# A Nanobody at the Helix and Strands of a DUF6894 Protein

A surface that mixes hydrocarbon with charge poses a chemical problem: a binder must displace water from it without leaving polar groups unpartnered. The target here, a DUF6894 domain-containing protein from Methylobacterium, presented such a surface, with acidic and nonpolar side chains spread over a helix, neighbouring strands and loops. Every structure and ranking below was computed, and none was measured.

Target sequence: MPQRYYFRLVSAEGSVEDPTGVMAANLSQAQVNALAAIAELRAAGELTERSGSWTLEIRDHQGTLLRCLRLD

Starting nanobody: EVQLVESGGGLVQPGGSLRLSCAASGFTLSDYYASWVRQAPGKGLEWIGRINYDGSTNYNPSLKSLVTISRDNSKNTLYLQMNSLRAEDTATYYCATIRLDRGRRTILFYWGQGTTVTVSS

Co-folded model of the target and the binder:
Amino acid sequence: MPQRYYFRLVSAEGSVEDPTGVMAANLSQAQVNALAAIAELRAAGELTERSGSWTLEIRDHQGTLLRCLRLD
Amino acid sequence: EVQLVESGGGLVQPGGSLRLSCAASGFTLSDYYASWVRQAPGKGLEWIGRINYDGSTNYNPSLKSLVTISRDNSKNTLYLQMNSLRAEDTATYYCATIRLDRGRRTILFYWGQGTTVTVSS
């Protein structure tokens, strides 16, 4: 069943959040979509890291953490 | 309501050309990075290219000679022109938009539902 997934990118310096969410067929597709978007931001020079990595959090509409990935 | 709606897919012969459209509503397309990606049957996503806020473009080096991305701000529409199509270009093509708003500490991204291109005799 398609549902809405919410993303949050976290680093030591703070976080950015997706307030509207993205419809996806399943969690795996939501993750692929989010990683593609992150890659776009990195390629454009929009995401910079000083020492470490970003963490991607994927939550459902109730706020339940479904997946947490370190991106380095 | 925010929407991205791709159109223009279909059956095309090898060597042919096709232009895909992605109509945006509920937001101003030129305020976002706007990209085309594709997914061939049984394969992962392949990035095609992006158009930046100022209209400059970046492309996947392996596809650069075959594709052109453009944007018509008056129609709030993104385009993908594809030339010299081959069977390996058979895929579902998606448009996607992304904006990082540092002041609000938000990331906004939207995906279309895709349009299918089949390249076959």
């Amino acid at each position: 069943m398609p549902q809405r997934y919410y993303f949050r990118l976290v680093s030591a310096e703070g976080s950015v959040e997706d307030p509207t969410g993205v419809m996806a067929a399943n969690l795996s597709q939501a993750q692929v979509n989010a990683l593609a978007a992150i890659a776009e931001l990195r390629a454009a020079g929009e995401l910079t890291e000083r020492s470490g990595s970003w963490t991607l959090e994927i939550r459902d509409h109730q706020g339940t953490l479904l997946r947490c990935l370190r991106l380095d | 309501e925010v929407q991205l709606v791709e159109s223009g897919g279909g059956l095309v012969q090898p060597g042919g050309s096709l232009r895909l459209s992605c109509a945006a509503s509920g937001f101003t397309l030129s305020d976002y990075y706007a990209s085309w990606v594709r997914q061939a049957p049984g394969k992962g996503l392949e990035w095609i290219g992006r158009i930046n806020y100022d209209g400059s473009t970046n492309y996947n080096p392996s596809l650069k000679s075959l594709v052109t991305i453009s944007r018509d701000n008056s129609k709030n529409t993104l385009y993908l022109q594809m030339n010299s199509l081959r069977a390996e270009d058979t895929a579902t093509y998606y448009c996607a938009t992304i904006r990082l708003d540092r002041g609000r500490r938000t990331i906004l991204f939207y995906w279309g539902q895709g349009t299918t291109v089949t390249v076959s005799s």

Numbering runs sequentially along each chain, not by an antibody scheme. Each variant was compared with the parent sequence, meaning the best design up to that point.

## CDR3 and the acidic side chains

The first variant was Ile107→His + Phe109→Ala, both in CDR3. Ile107 had lain against target Val16, Glu17, Asp18 and Leu41, pairing its backbone with Glu17, while Phe109 had covered target Phe7, Val22, Asn33 and Ala37. The variant ranked far worse and could not be placed reliably on the target. Lost nonpolar contact was a likely cause, though neither replacement could be blamed alone.

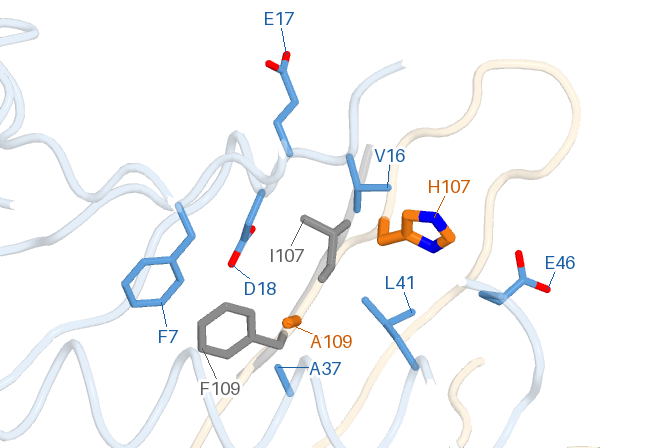
Ile107→His + Phe109→Ala near target Phe7, Val16, Ala37 and Leu41, with old side chains gray, new ones orange and target residues blue. Here and below, any dashes link polar atoms that lie close in one sampled model; the text counts only contacts that most of the models share.

In Arg50→Lys + Arg102→Tyr, both original residues had formed salt bridges, Arg50 of CDR2 with target Glu40 and Arg102 of CDR3 with target Glu46. The predicted effect was negative, and the binding geometry was uncertain. Tyrosine removed a charge and lysine offered fewer hydrogen-bond donors than arginine, so either pairing may have suffered.

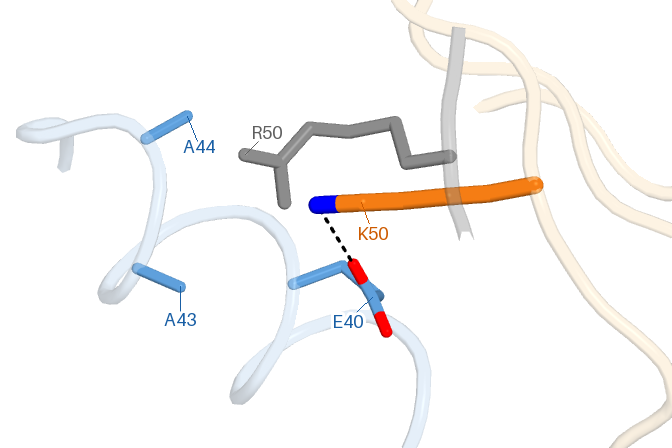
Arg50→Lys beside target Glu40, Ala43 and Ala44.

Thr106→Lys altered a CDR3 residue that had rested on target Pro19. It was predicted to be tolerated, but brought no gain and was not kept. Lysine still touched Pro19, and added contacts elsewhere, such as binder Tyr110 with target Thr20, made no evident difference.

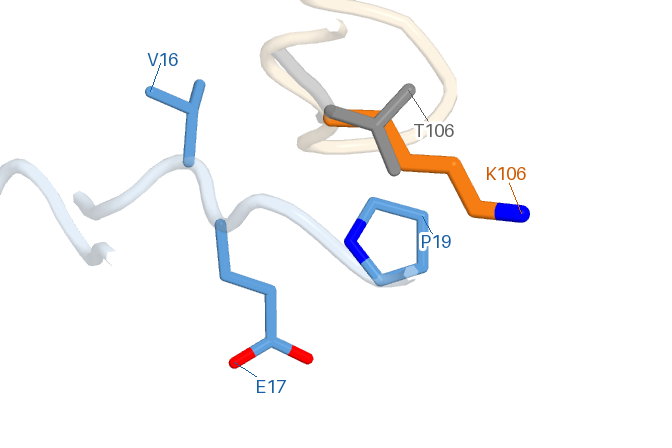
Thr106→Lys near target Val16, Glu17 and Pro19.

Thr106→Ile + Phe109→Gly changed the same neighbour of target Pro19, together with the ring that had covered target Phe7, Val22 and Ala37. This variant was predicted to bind more weakly, with no dependable model of the complex. Glycine probably left that patch uncovered and loosened the loop, although its effect was not isolated.

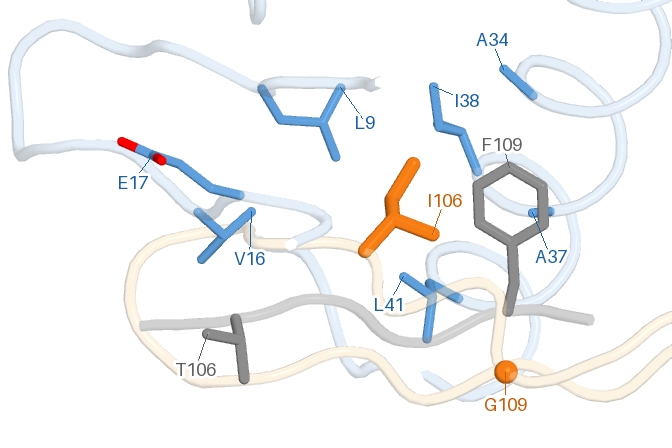
Thr106→Ile + Phe109→Gly, laid onto the earlier design's pose, near target Val16, Glu17, Ala37 and Leu41.

## The strand edge and the adjoining nonpolar patch

Arg105→Pro replaced a CDR3 residue that had hydrogen-bonded to the target backbone at Ser15 and Glu17. The ranking was about the same, and the parent sequence stayed. Proline kept the backbone pairing with Glu17 and leaned on target Val16, which binder Leu100 no longer touched. The main chain seemed to matter more here than the side chain.

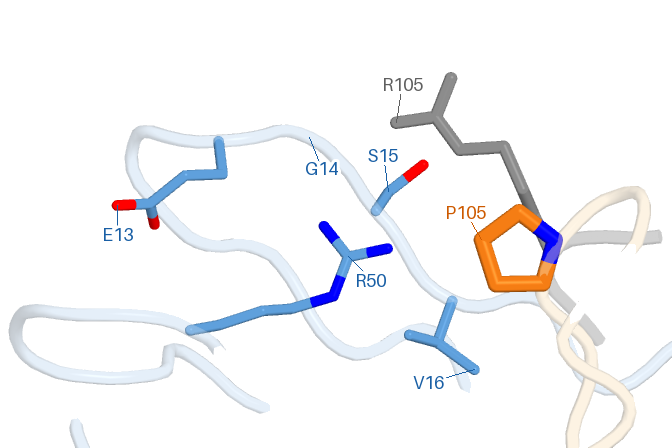
Arg105→Pro beside target Gly14, Ser15 and Val16.

Arg105→Ile + Ile107→Tyr involved the residues that had paired with the backbone of target Glu17, with Ile107 also contacting target Val16 and Leu41. The model made this variant far less likely to bind and gave no trustworthy placement. Since position 105 had accepted proline, suspicion fell on the tyrosine, whose hydroxyl may have been buried without a partner.

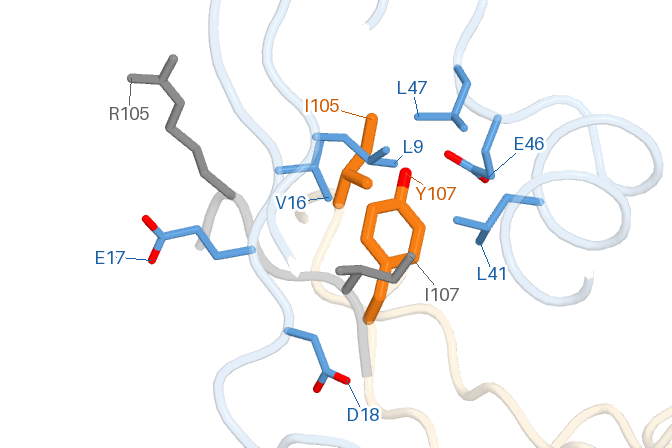
Arg105→Ile + Ile107→Tyr near target Leu9, Val16, Glu17 and Leu41.

Phe109→Tyr added a hydroxyl to the ring lying on target Phe7, Val22, Asn33 and Ala37. The predicted effect was neutral, so phenylalanine remained. Tyrosine preserved those contacts and hydrogen-bonded to the Asn33 backbone, perhaps only repaying the cost of taking its hydroxyl out of water.

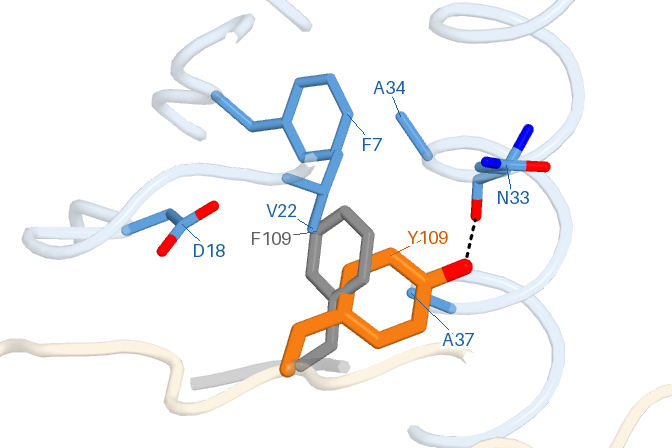
Phe109→Tyr among target Phe7, Val22, Asn33 and Ala37.

Ile107→Ser changed only the side chain that had spanned target Val16 on the strand and Leu41 on the helix. It ranked worse, and no convincing complex emerged. Serine could in principle make the same backbone hydrogen bond, so the loss pointed to a need for nonpolar bulk.

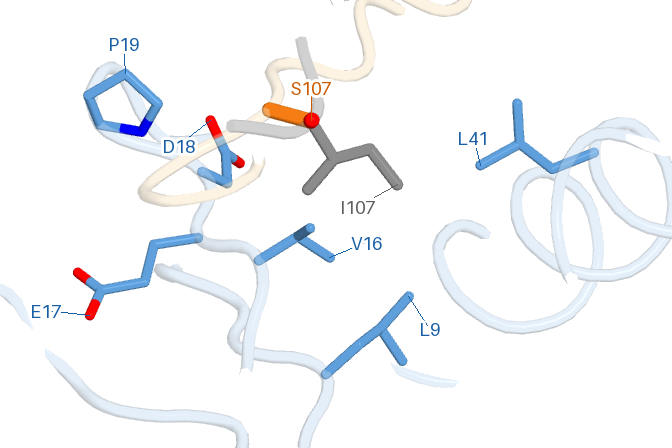
Ile107→Ser, laid onto the earlier design's pose, near target Val16, Glu17 and Leu41.

## The helix face and the loop beyond it

Before Ser35→His + Leu100→Asn, Ser35 of CDR1 had hydrogen-bonded to target Glu40, and Leu100 of CDR3 had touched target Val16 and Glu46. The pair was predicted to be severely damaging, and its contacts could not be assigned. A polar amide may have suited the surroundings of Val16 poorly, but histidine could also have contributed.

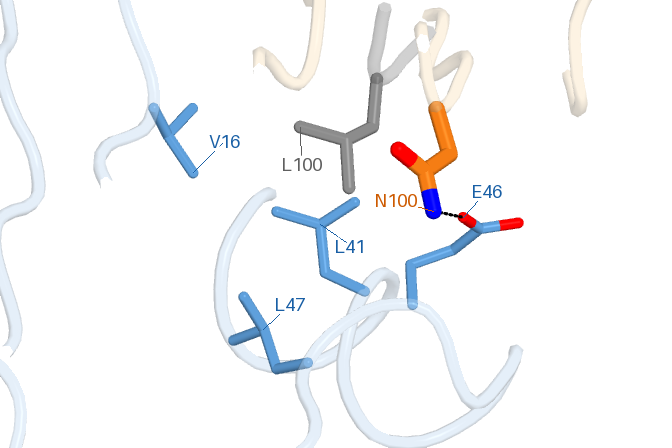
Leu100→Asn near target Val16, Leu41, Glu46 and Leu47.

Leu100→Phe + Phe109→Ile exchanged the leucine beside target Val16 and Glu46 and the ring over target Phe7, Val22, Asn33 and Ala37. The variant ranked better and became the parent sequence. Phe100 additionally reached target Leu41 and Leu47, while Ile109 held the old patch except for Asn33. Broader nonpolar coverage was a plausible explanation, although the credit could not be divided.

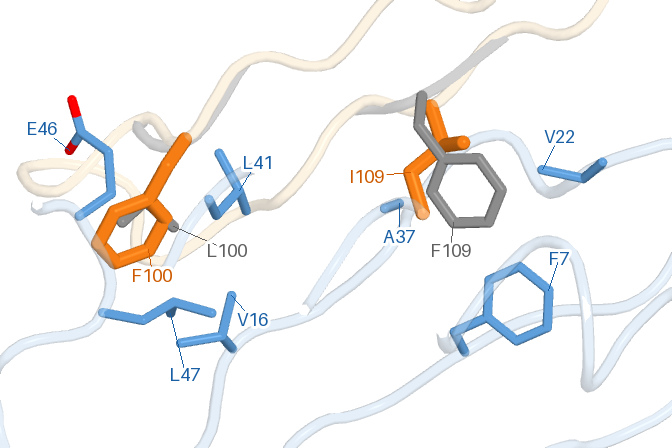
Leu100→Phe + Phe109→Ile against target Phe7, Val16, Val22, Ala37, Leu41 and Leu47.

Ile98→Val shortened a CDR3 side chain that had sat on Ala37, Glu40 and Leu41 of the target helix. The result was predicted to bind more tightly, and valine was carried forward. It touched the same residues, so the contacts did not explain the gain.

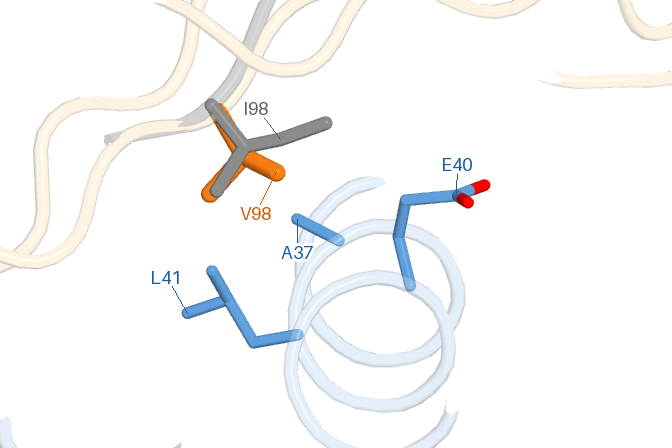
Ile98→Val facing target Ala37, Glu40 and Leu41.

Ser35→Trp + Phe100→Leu replaced the serine bonded to target Glu40 and the ring contacting target Val16, Leu41, Glu46 and Leu47. The predicted effect was positive, and both entered the parent sequence. Trp35 spread over target Ala36, Ala37 and Glu40, while the restored leucine retained Val16, Leu41 and Leu47. The small alanines probably left room for a broad indole to lie against the helix, though tryptophan was never tested alone.

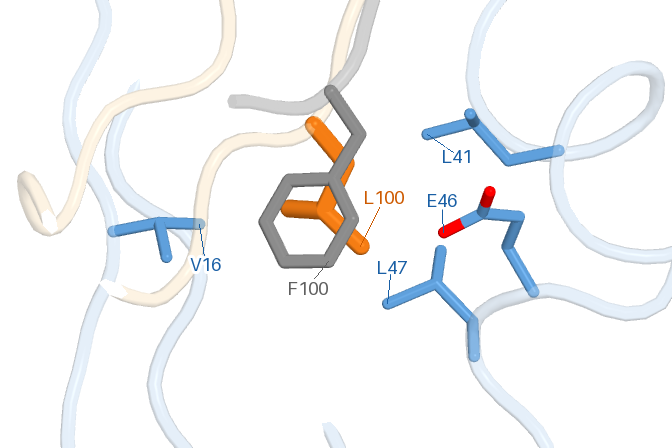
Phe100→Leu near target Val16, Leu41, Glu46 and Leu47.

## The polar rim and the centre of the interface

In Arg105→Glu + Leu108→Tyr, the arginine had hydrogen-bonded to target Ser15 and Glu17, and the leucine had rested on target Pro19. Predicted binding was essentially unchanged, and neither was adopted. Glu105 lost the bonds to Ser15 but kept the backbone pairing, and Tyr108 still met Pro19. Tolerance of a charge reversal again suggested a mainly backbone role for position 105.

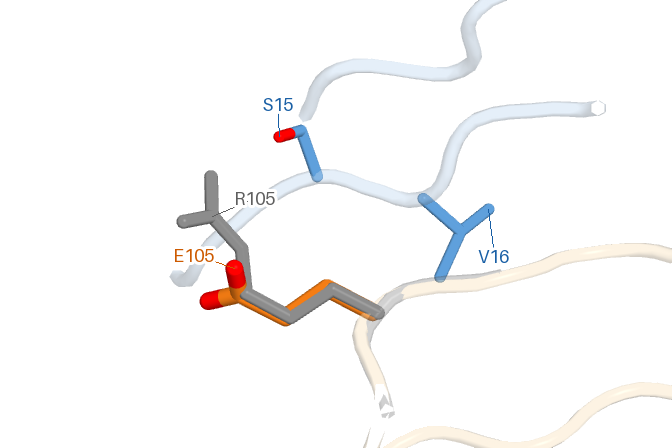
Arg105→Glu beside target Ser15 and Val16.

Next came Tyr33→Lys + Ile107→Asn. Tyr33 of CDR1 had contacted target Leu41, Ala44 and Glu46, hydrogen-bonding to the last, while Ile107 had bridged strand and helix. The variant ranked far worse and bound in a different modelled pose. Lys33 formed a salt bridge with Glu46 and a hydrogen bond to the Ala44 backbone, and Asn107 paired with the target backbone at Ser15 and Glu17. These polar links apparently could not make up for the lost packing.

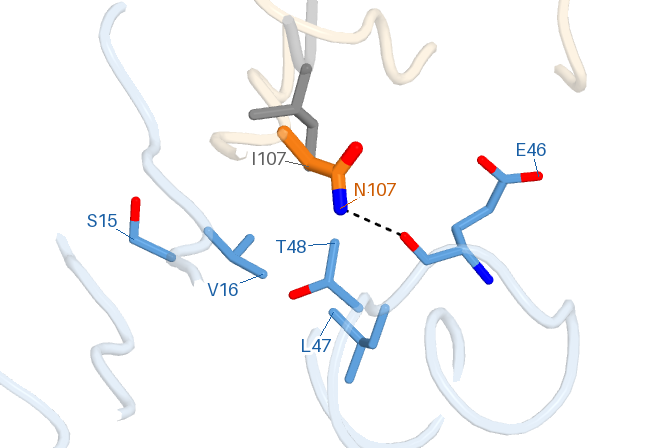
Ile107→Asn, with the old binder laid onto the new pose, near target Ser15, Val16, Glu46 and Leu47.

Ile107→Phe + Ile109→Thr changed one isoleucine lying on target Val16 and Leu41 and another on target Phe7, Val22 and Ala37. It ranked level with the parent sequence, which was retained. Phe107 kept the backbone pairing and extended to target Phe7, Leu9, Ala37 and Ile38, whereas Thr109 lost Val22. A gain may have offset a loss. The fit of phenylalanine also suggested that polarity, more than size, had counted against histidine and tyrosine at 107.

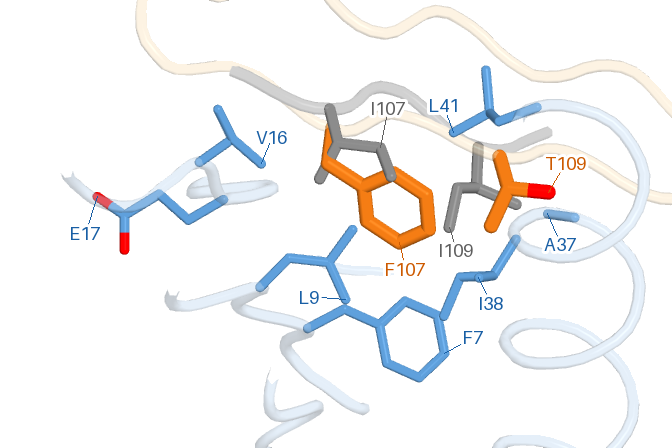
Ile107→Phe + Ile109→Thr among target Phe7, Leu9, Val16, Ala37, Ile38 and Leu41.

## Around target Glu40 and Glu46

Trp35→His + Arg50→Leu altered the indole on target Ala36, Ala37 and Glu40, and the arginine that had paired with Glu40 and touched target Ala43 and Ala44. Predicted binding was much weaker. His35 no longer reached Ala37, and Leu50 touched only Glu40, with no salt bridge. Covering that carboxylate without a countercharge was a likely penalty, possibly compounded by reduced contact with the helix.

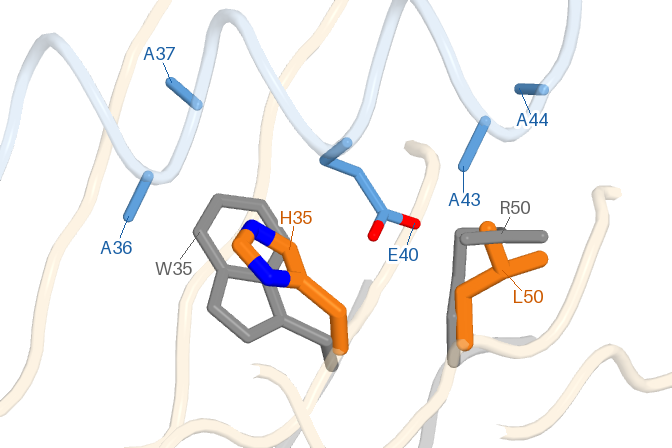
Trp35→His + Arg50→Leu along target Ala36, Ala37, Glu40, Ala43 and Ala44.

Tyr33→Arg + Arg105→Lys replaced the tyrosine on target Leu41, Ala44 and Glu46 and the arginine bonded to target Ser15 and Glu17. The pair was predicted to be tolerated, without displacing the parent sequence. Arg33 gave up Leu41 but formed a salt bridge with Glu46, perhaps an even trade, and Lys105 kept the backbone pairing with Glu17.

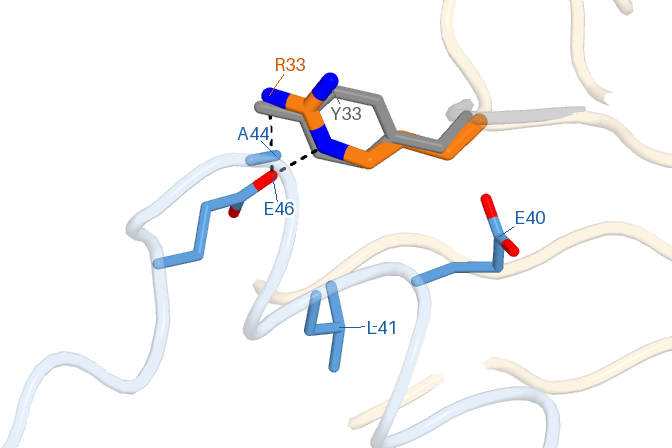
Tyr33→Arg near target Glu40, Leu41, Ala44 and Glu46.

## The interface as a whole

The best design was the one produced by Ser35→Trp + Phe100→Leu. With position 100 back at leucine, it differed from the start by Ser35→Trp + Ile98→Val + Phe109→Ile. It ranked far better than the starting nanobody, and its interface was predicted with confidence.

Final sequence: EVQLVESGGGLVQPGGSLRLSCAASGFTLSDYYAWWVRQAPGKGLEWIGRINYDGSTNYNPSLKSLVTISRDNSKNTLYLQMNSLRAEDTATYYCATVRLDRGRRTILIYWGQGTTVTVSS

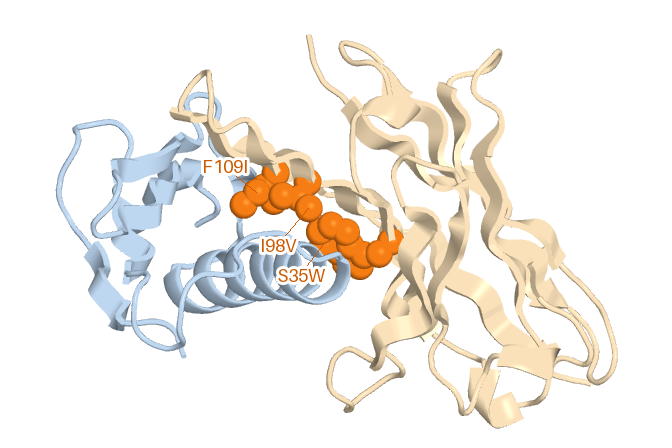
The final complex, with the target pale blue, the binder pale orange and side chains that differ from the start shown as orange spheres.

The predictions favoured a nonpolar CDR3 surface between the target's strands and helix. Binder position 107 was central, pairing its backbone with target Glu17 and calling for a hydrophobic side chain: isoleucine or, alongside Thr109, phenylalanine. Around it, the preferred designs carried valine at 98, leucine or phenylalanine at 100, and isoleucine at 109 over target Phe7, Val22 and Ala37.

Along the helix, the favoured arrangement placed binder Trp35 over the alanines and binder Arg50 against target Glu40, which also accepted a hydrogen bond from framework Trp47. Binder position 33 could meet target Glu46 with tyrosine or arginine, and positions 105, 106 and 108 accepted quite different side chains.

The predictions argued against polar residues at 107. They also disfavoured alanine or glycine at 109, asparagine at 100, histidine at 35 and the loss of Arg50, although each of these was seen only together with another replacement.